# Nanobody substitutions at a helical face of an M15C peptidase domain

A glutamate projects from a helix of the target, a bacterial Peptidase M15C domain-containing protein, and meets the backbone of a nanobody's CDR2 loop. Around it lies the site examined here. All structures are computed, and whether a substitution raises or lowers binding is a prediction that no measurement has confirmed.

Target sequence: MTLRQKQSLFARLICELIPHIFDQGYEVTLGDAWAKSGHCKNSNHYIRLAIDLNLFKDGKYLTDTESHKPFGEYWESLHPLCAWGGRFSQPDGNHYSLKHNGRA

Starting nanobody: QVQLQESGGGLVQPGGSLRLSCAASGFTVSNYPMSWVRQAPGEGREWVSSILIYHKSTYYADSVKGRFTIARDNVKNTLYLLMDSLKSDDTAVYYCAKAAPTSSGYEPNFYWGQGTQVTVSS

Predicted structure:
Amino acid sequence: MTLRQKQSLFARLICELIPHIFDQGYEVTLGDAWAKSGHCKNSNHYIRLAIDLNLFKDGKYLTDTESHKPFGEYWESLHPLCAWGGRFSQPDGNHYSLKHNGRA
Amino acid sequence: QVQLQESGGGLVQPGGSLRLSCAASGFTVSNYPMSWVRQAPGEGREWVSSILIYHKSTYYADSVKGRFTIARDNVKNTLYLLMDSLKSDDTAVYYCAKAAPTSSGYEPNFYWGQGTQVTVSS
Repeated sequence: MTLRQKQSLFARLICELIPHIFDQGYEVTLGDAWAKSGHCKNSNHYIRLAIDLNLFKDGKYLTDTESHKPFGEYWESLHPLCAWGGRFSQPDGNHYSLKHNGRA
Repeated sequence: QVQLQESGGGLVQPGGSLRLSCAASGFTVSNYPMSWVRQAPGEGREWVSSILIYHKSTYYADSVKGRFTIARDNVKNTLYLLMDSLKSDDTAVYYCAKAAPTSSGYEPNFYWGQGTQVTVSS
């Protein structure tokens, strides 16, 4: 699968994740989906294979990895390439991505 | 209690067709991502196809793309895999699964059935 094909797949899978979040009674805003800096070296944000999601419930901004976990696990269930940042050695619970060349 | 029961496997000649069924109980198939996974003798588990909830998105492994079709019947709570143009390399036990398998091996919500054997031989 080429990089462009993965970018298209990523966009489609995000369209599965976001409606699910709203259906569960949460709200989300979109953080960095494409960046040229401000993330780890070789970040999937730099190749449009990652997005940060800001999660809200009843007007409260939820920043912890445990709040993201139901949606992180849902994301992981959509496709073998899906990766959720809550599994990282330094957890990044708002990070949703596709695996590419050994990076998530 | 989540249960998945696959059926419809059998012996077919190369180029033949089969339809696999997966009857689900304990959950509604239309509310979850659903997958077919296969395992050939002496090999690891291989993801075949998934069907998602929103936008009726379907996805296929490159090895089966254009030949297999995943579908579901929400009235019967049943997942299907329509297999056309079968090849000897498609010989495997086929499992219906709730969720897609991950390469990390962490699969807390992954459930699968007992499987149905598909054998493609001339």

Numbering is sequential along each chain, without an antibody scheme. The glutamate, E16, belongs to a helical stretch of the target that presents residues from L9 to D23. A second stretch presents Y74, E76, S77 and L78, followed by loop residues H79 and P80. The binder's CDR2 spans both stretches, while CDR1, CDR3 and framework W47 meet the second stretch or its loop. Each mutant is made from and compared with the current lead, initially the starting nanobody.

## I53P

Binder I53, in CDR2, packs against target Y74 and hydrogen-bonds to E16 through its backbone. With proline here the mutant ranks better and becomes the current lead. P53 only grazes those residues, so contacts do not explain the gain; its ring may hold the loop in a suitable shape.

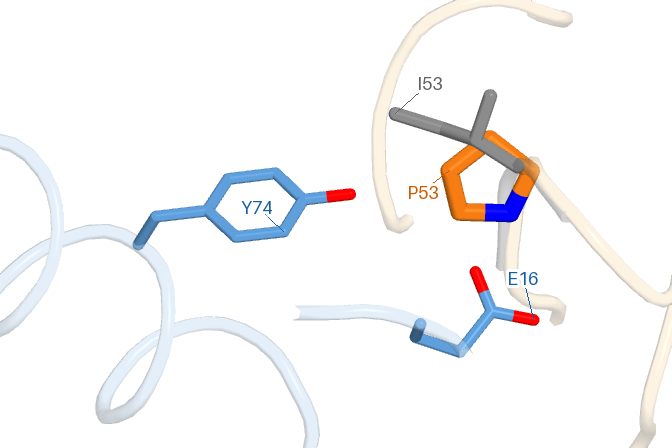
I53P beside target E16 and Y74, with the old side chain in gray, the new one in orange and target residues in blue. Throughout, dashed lines are the polar contacts of just the one model drawn; the text follows the consensus of the predictions, so the two can differ.

## Y54F

In CDR2, Y54 lies against target E16, P19, H20 and D23, hydrogen-bonding to E16 through its backbone and to D23 through its side chain. Phenylalanine removes only the hydroxyl. Predicted binding is greatly reduced, and no reliable pose emerges. The bond to D23 probably helps seat the ring.

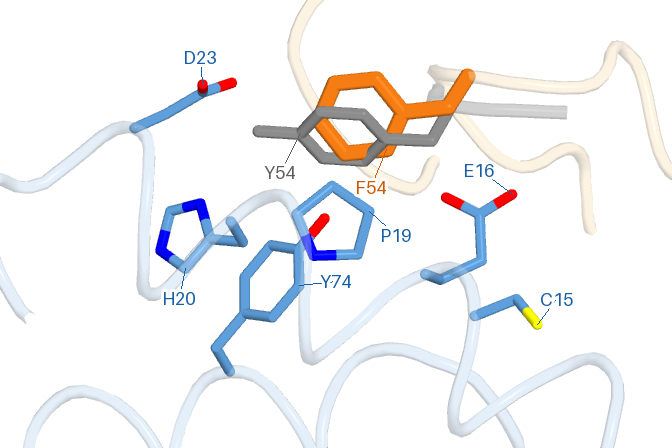
Y54F laid onto the earlier pose, near target E16, P19, H20 and D23.

## L52R

Arginine replaces CDR2 residue L52, which rests against target E16 and L78. The mutant ranks far worse and cannot be placed with confidence. Although arginine could in principle pair with E16, a long, charged chain probably fits poorly where leucine bridges the two helical stretches.

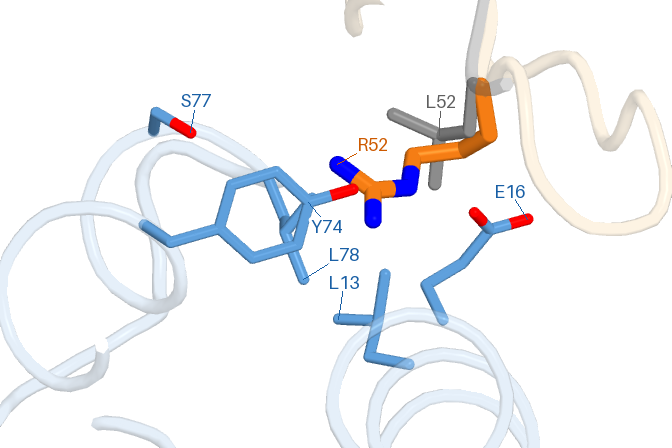
L52R laid onto the earlier pose, among target L13, E16, Y74, S77 and L78.

## H55W

Binder H55, in CDR2, contacts target C15 and makes a backbone hydrogen bond to E16. Tryptophan leaves predicted binding essentially unchanged, and histidine stays. W55 keeps both interactions and adds packing against E16, which suggests that extra ring surface alone offers little here.

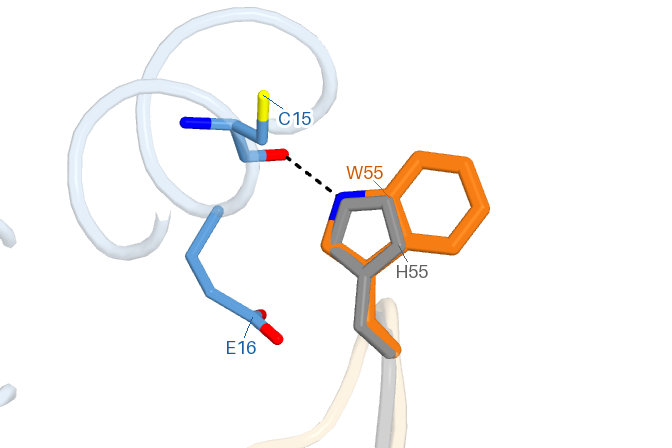
H55W beside target C15 and E16.

## N109Y

N109, in CDR3, only brushes target E73. Exchanging it for tyrosine gives a poorer predicted binder with an uncertain pose. So slight a contact does not explain the loss, though the larger residue might disturb the conformation of CDR3.

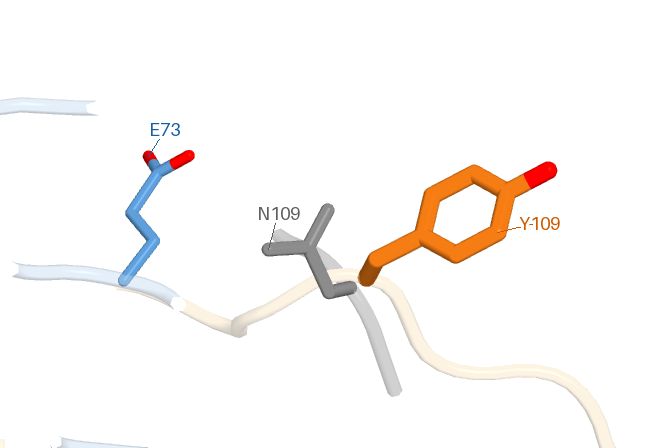
N109Y near target E73.

## P101Y

Tyrosine replaces P101, a CDR3 residue in marginal contact with target P80. The substitution is computed to be unfavorable. No dependable pose is available to interpret, but the loop may rely on the backbone restraint that proline provides.

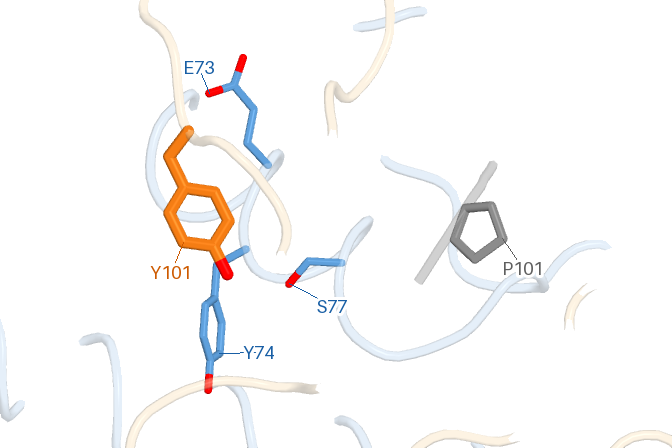
P101Y laid onto the earlier pose, near target E73, Y74 and S77.

## A99Y

The small CDR3 residue A99 sits against target S77. Its tyrosine mutant ranks about the same and is not carried forward. Y99 contacts target E73, E76 and S77 and hydrogen-bonds to E76 and R87, while binder T102 gains bonds to E73. However, binder A100 loses its backbone bond to S77 and its packing against H79, and binder S103 loses its bond to target K99. The gains and losses appear to cancel.

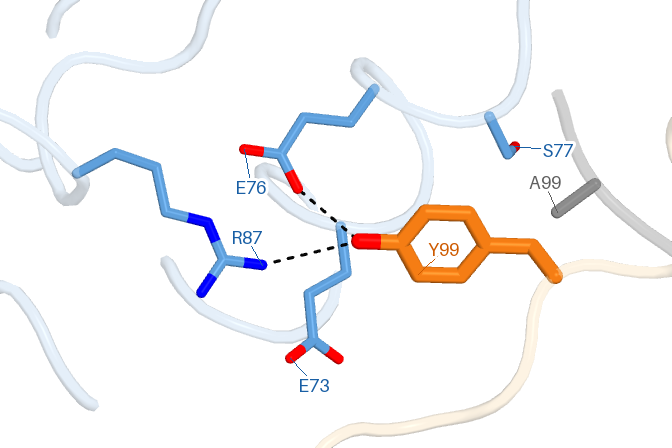
A99Y with target E73, E76, S77 and R87, the old binder laid onto the new pose.

## T102S

Serine removes a methyl group from CDR3 residue T102, which lightly touches target E76. Predicted binding is greatly improved, making I53P+T102S the current lead. S102 touches E76 just as lightly, and binder S103 loses its hydrogen bond to target K99. These contacts leave the improvement unexplained.

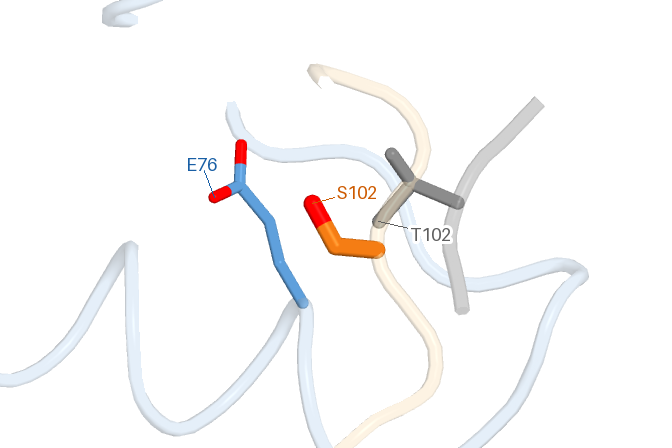
T102S beside target E76.

## Y54N

Asparagine puts a short amide in place of binder Y54, which covers target E16, P19 and H20 and bonds to D23. The result is a far poorer predicted binder, without a trustworthy pose. Polarity alone seems insufficient, since asparagine has neither tyrosine's reach nor its flat packing surface.

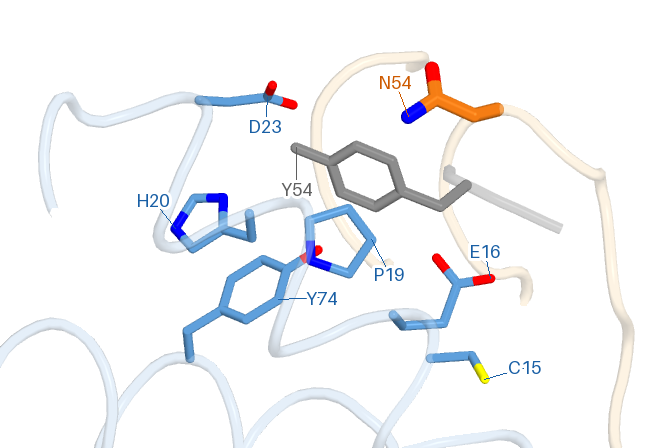
Y54N among target E16, P19, H20 and D23.

## Y54T

Threonine brings a hydroxyl much closer to the backbone than it is in binder Y54, which extends across target P19 and H20 to D23. This mutant ranks worse. T54 hydrogen-bonds to target R12 and E16 and packs against E16, but the more distant contacts disappear, and binder H55 loses its hold on C15 and E16. The new local bonds apparently cannot replace what the tyrosine provides.

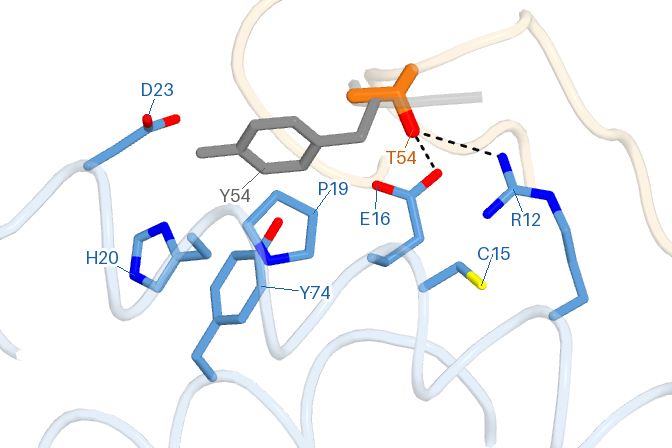
Y54T with target R12, C15, E16, P19, H20 and D23.

## S57E

CDR2 residue S57 skims target R12 and E16. A glutamate here is computed to be strongly unfavorable. E57 packs against R12 and forms a salt bridge with it, yet the pose shifts, with binder S102 gaining hydrogen bonds to target K69 and E73. Repulsion from E16, or the cost of repositioning, may outweigh the new charge pair.

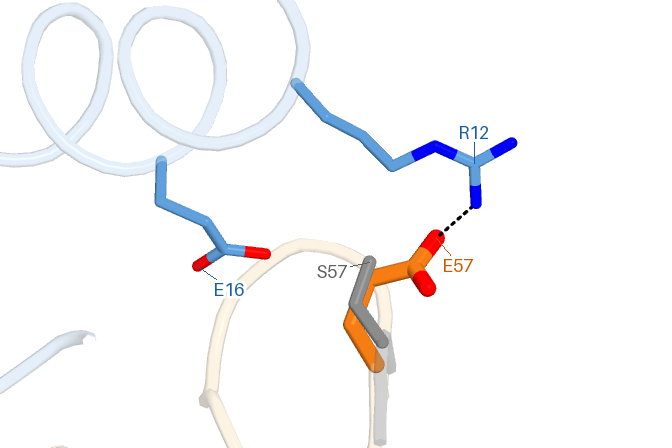
S57E beside target R12 and E16.

## P101S

In the current lead, binder P101 nestles against target S77, H79 and P80. Its replacement by serine ranks far worse. S101 only glances off target E73, and the binder moves, bringing its S102 backbone into a bond with E73 and its P108 against E76. As with tyrosine at this position, the loop probably misses proline's rigidity and compact shape.

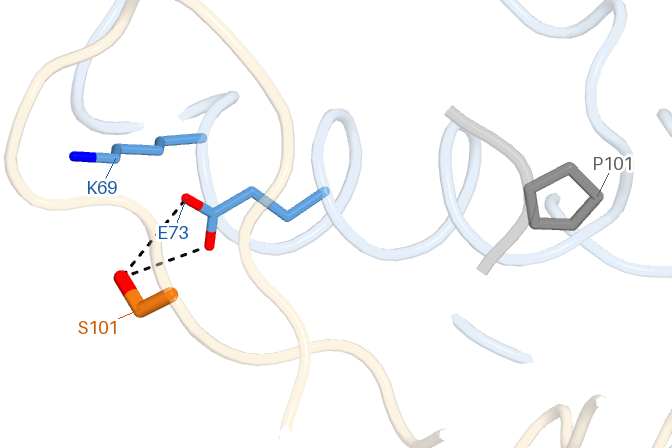
P101S with target K69 and E73, the old binder laid onto the new pose.

## S103W

Tryptophan replaces S103, a CDR3 residue now in faint contact with target K99. Predicted binding is sharply reduced, and the pose is unresolved. The old contact is too slight to account for this; the bulky indole may be hard to accommodate in the bound loop.

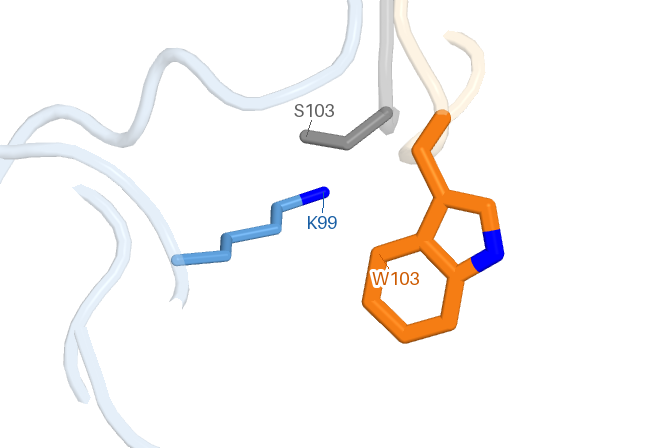
S103W near target K99.

## H55T

Threonine takes the place of binder H55, which touches target C15 and bonds to E16 through its backbone. The mutant is a better predicted binder, and I53P+H55T+T102S becomes the current lead. T55 retains the backbone bond, packs against target R12, C15 and E16, and adds a side-chain hydrogen bond to E16. That bond, which tryptophan does not supply, plausibly contributes to the gain.

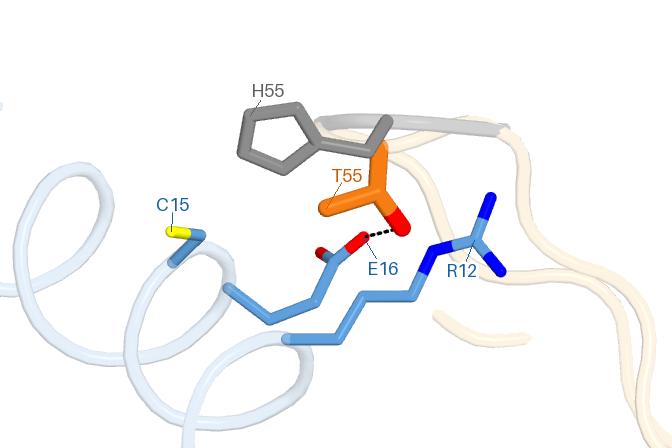
H55T with target R12, C15 and E16.

## P101H

Binder P101 now lies along target S77, L78, H79 and P80. Substituting histidine is computed to be highly unfavorable. H101 keeps no persistent contact with the target. Together with the tyrosine and serine mutants, this suggests a need for proline's particular geometry where the target helix turns into a loop.

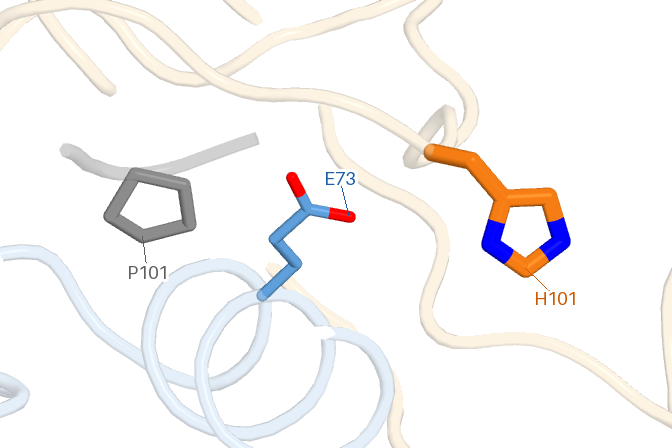
P101H with target E73, the old binder laid onto the new pose.

## A99P

Proline replaces binder A99, which in the current lead just reaches target S77. Predicted binding is reduced. Binder P99 and P33 both pack against S77, S102 bonds to target E73, and P108 meets target E76, while P101 leaves target S77, L78 and H79. Proline may impose a backbone constraint that suits this point in CDR3 poorly.

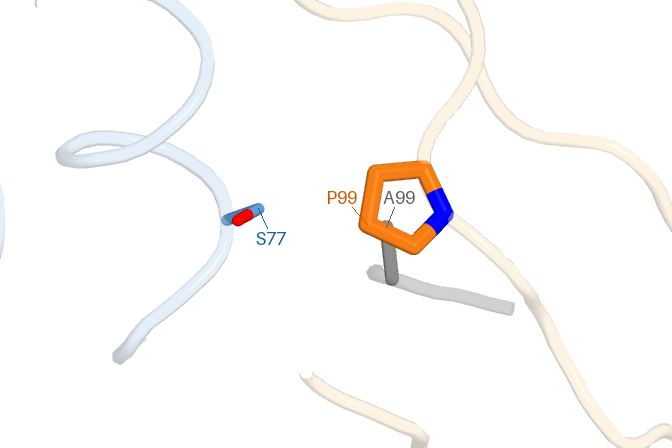
A99P beside target S77.

## S102I

Binder S102 now hydrogen-bonds to the backbone of target E76 through both its own backbone and its hydroxyl. With isoleucine, predicted binding is about unchanged, so serine is retained. I102 has no lasting target contact, which suggests that these bonds are dispensable. Because isoleucine is branched like threonine and larger, small size cannot readily explain serine's earlier advantage either.

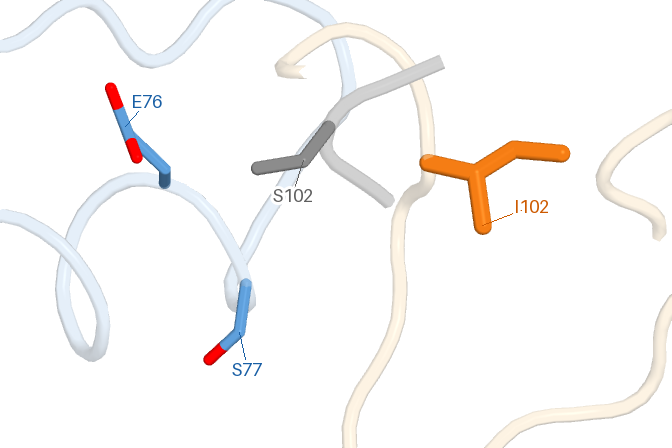
S102I near target E76 and S77.

## A99L

Leucine enlarges binder A99, whose only contact is a light one with target S77. The mutant ranks about level with the current lead and is not adopted. L99 packs against target Y74 and S77, and binder S102, S103 and Y106 gain hydrogen bonds to target E73, K69 and R87, respectively. Binder P101 loses the same contacts as in A99P, so that loss alone cannot explain the proline result. Here the new interactions seem to compensate.

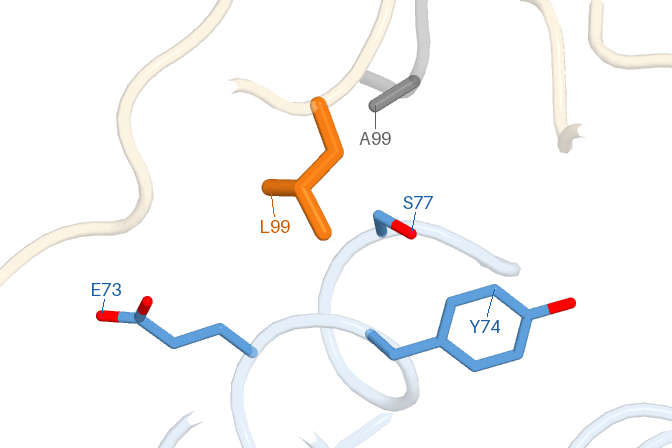
A99L with target E73, Y74 and S77.

## Y59L

CDR2 residue Y59 leans on target L9, L13 and H79. A change to leucine is computed to be roughly neutral, and tyrosine stays. L59 makes only light contact with those residues and with target R12 and L78, while binder L52 loses its packing against L78. The aromatic ring appears nonessential, although the contacts do not show why looser packing is tolerated.

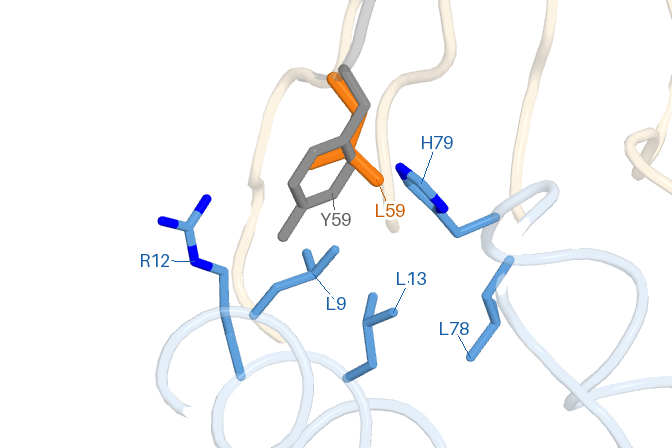
Y59L among target L9, R12, L13, L78 and H79.

## I53P+H55T+T102S

The best design overall carries I53P+H55T+T102S. It ranks far better than the starting nanobody, and its interface is predicted with confidence.

Final sequence: QVQLQESGGGLVQPGGSLRLSCAASGFTVSNYPMSWVRQAPGEGREWVSSILPYTKSTYYADSVKGRFTIARDNVKNTLYLLMDSLKSDDTAVYYCAKAAPSSSGYEPNFYWGQGTQVTVSS

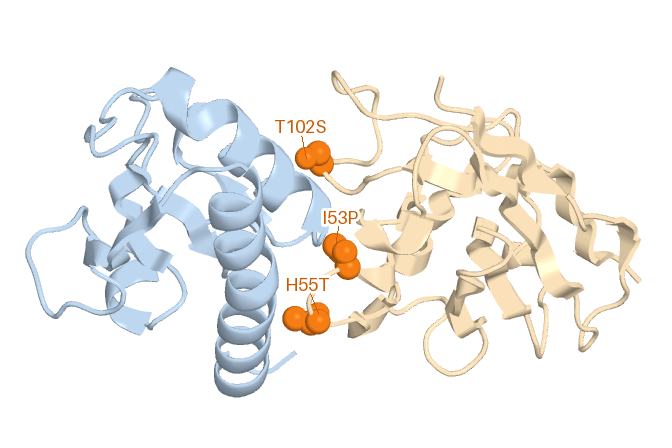
The whole final complex, with the target in pale blue, the binder in pale orange and the side chains that differ from the start as orange spheres.

The predictions favor a CDR2 fitted closely around target E16. On the binder, this means nonpolar leucine at 52 reaching target L78, proline at 53, tyrosine at 54 with its ring on target P19 and H20 and its hydroxyl at D23, and threonine at 55 hydrogen-bonding to E16. Neutral S57 bonds to target R12 in the final model. Binder P33 packs against target Y74 and L78, and binder W47 against P80, although neither position is varied here.

In CDR3, the predictions favor proline at 101, set against target S77 to P80. Serine at 102 is preferred to threonine, though isoleucine does about as well as serine. Binder position 99 accepts alanine, leucine or tyrosine, and position 59 in CDR2 accepts tyrosine or leucine. The substitutions to avoid, on these predictions, are replacements of Y54 or P101, arginine at 52, glutamate at 57, proline at 99, and large aromatic residues at 103 or 109.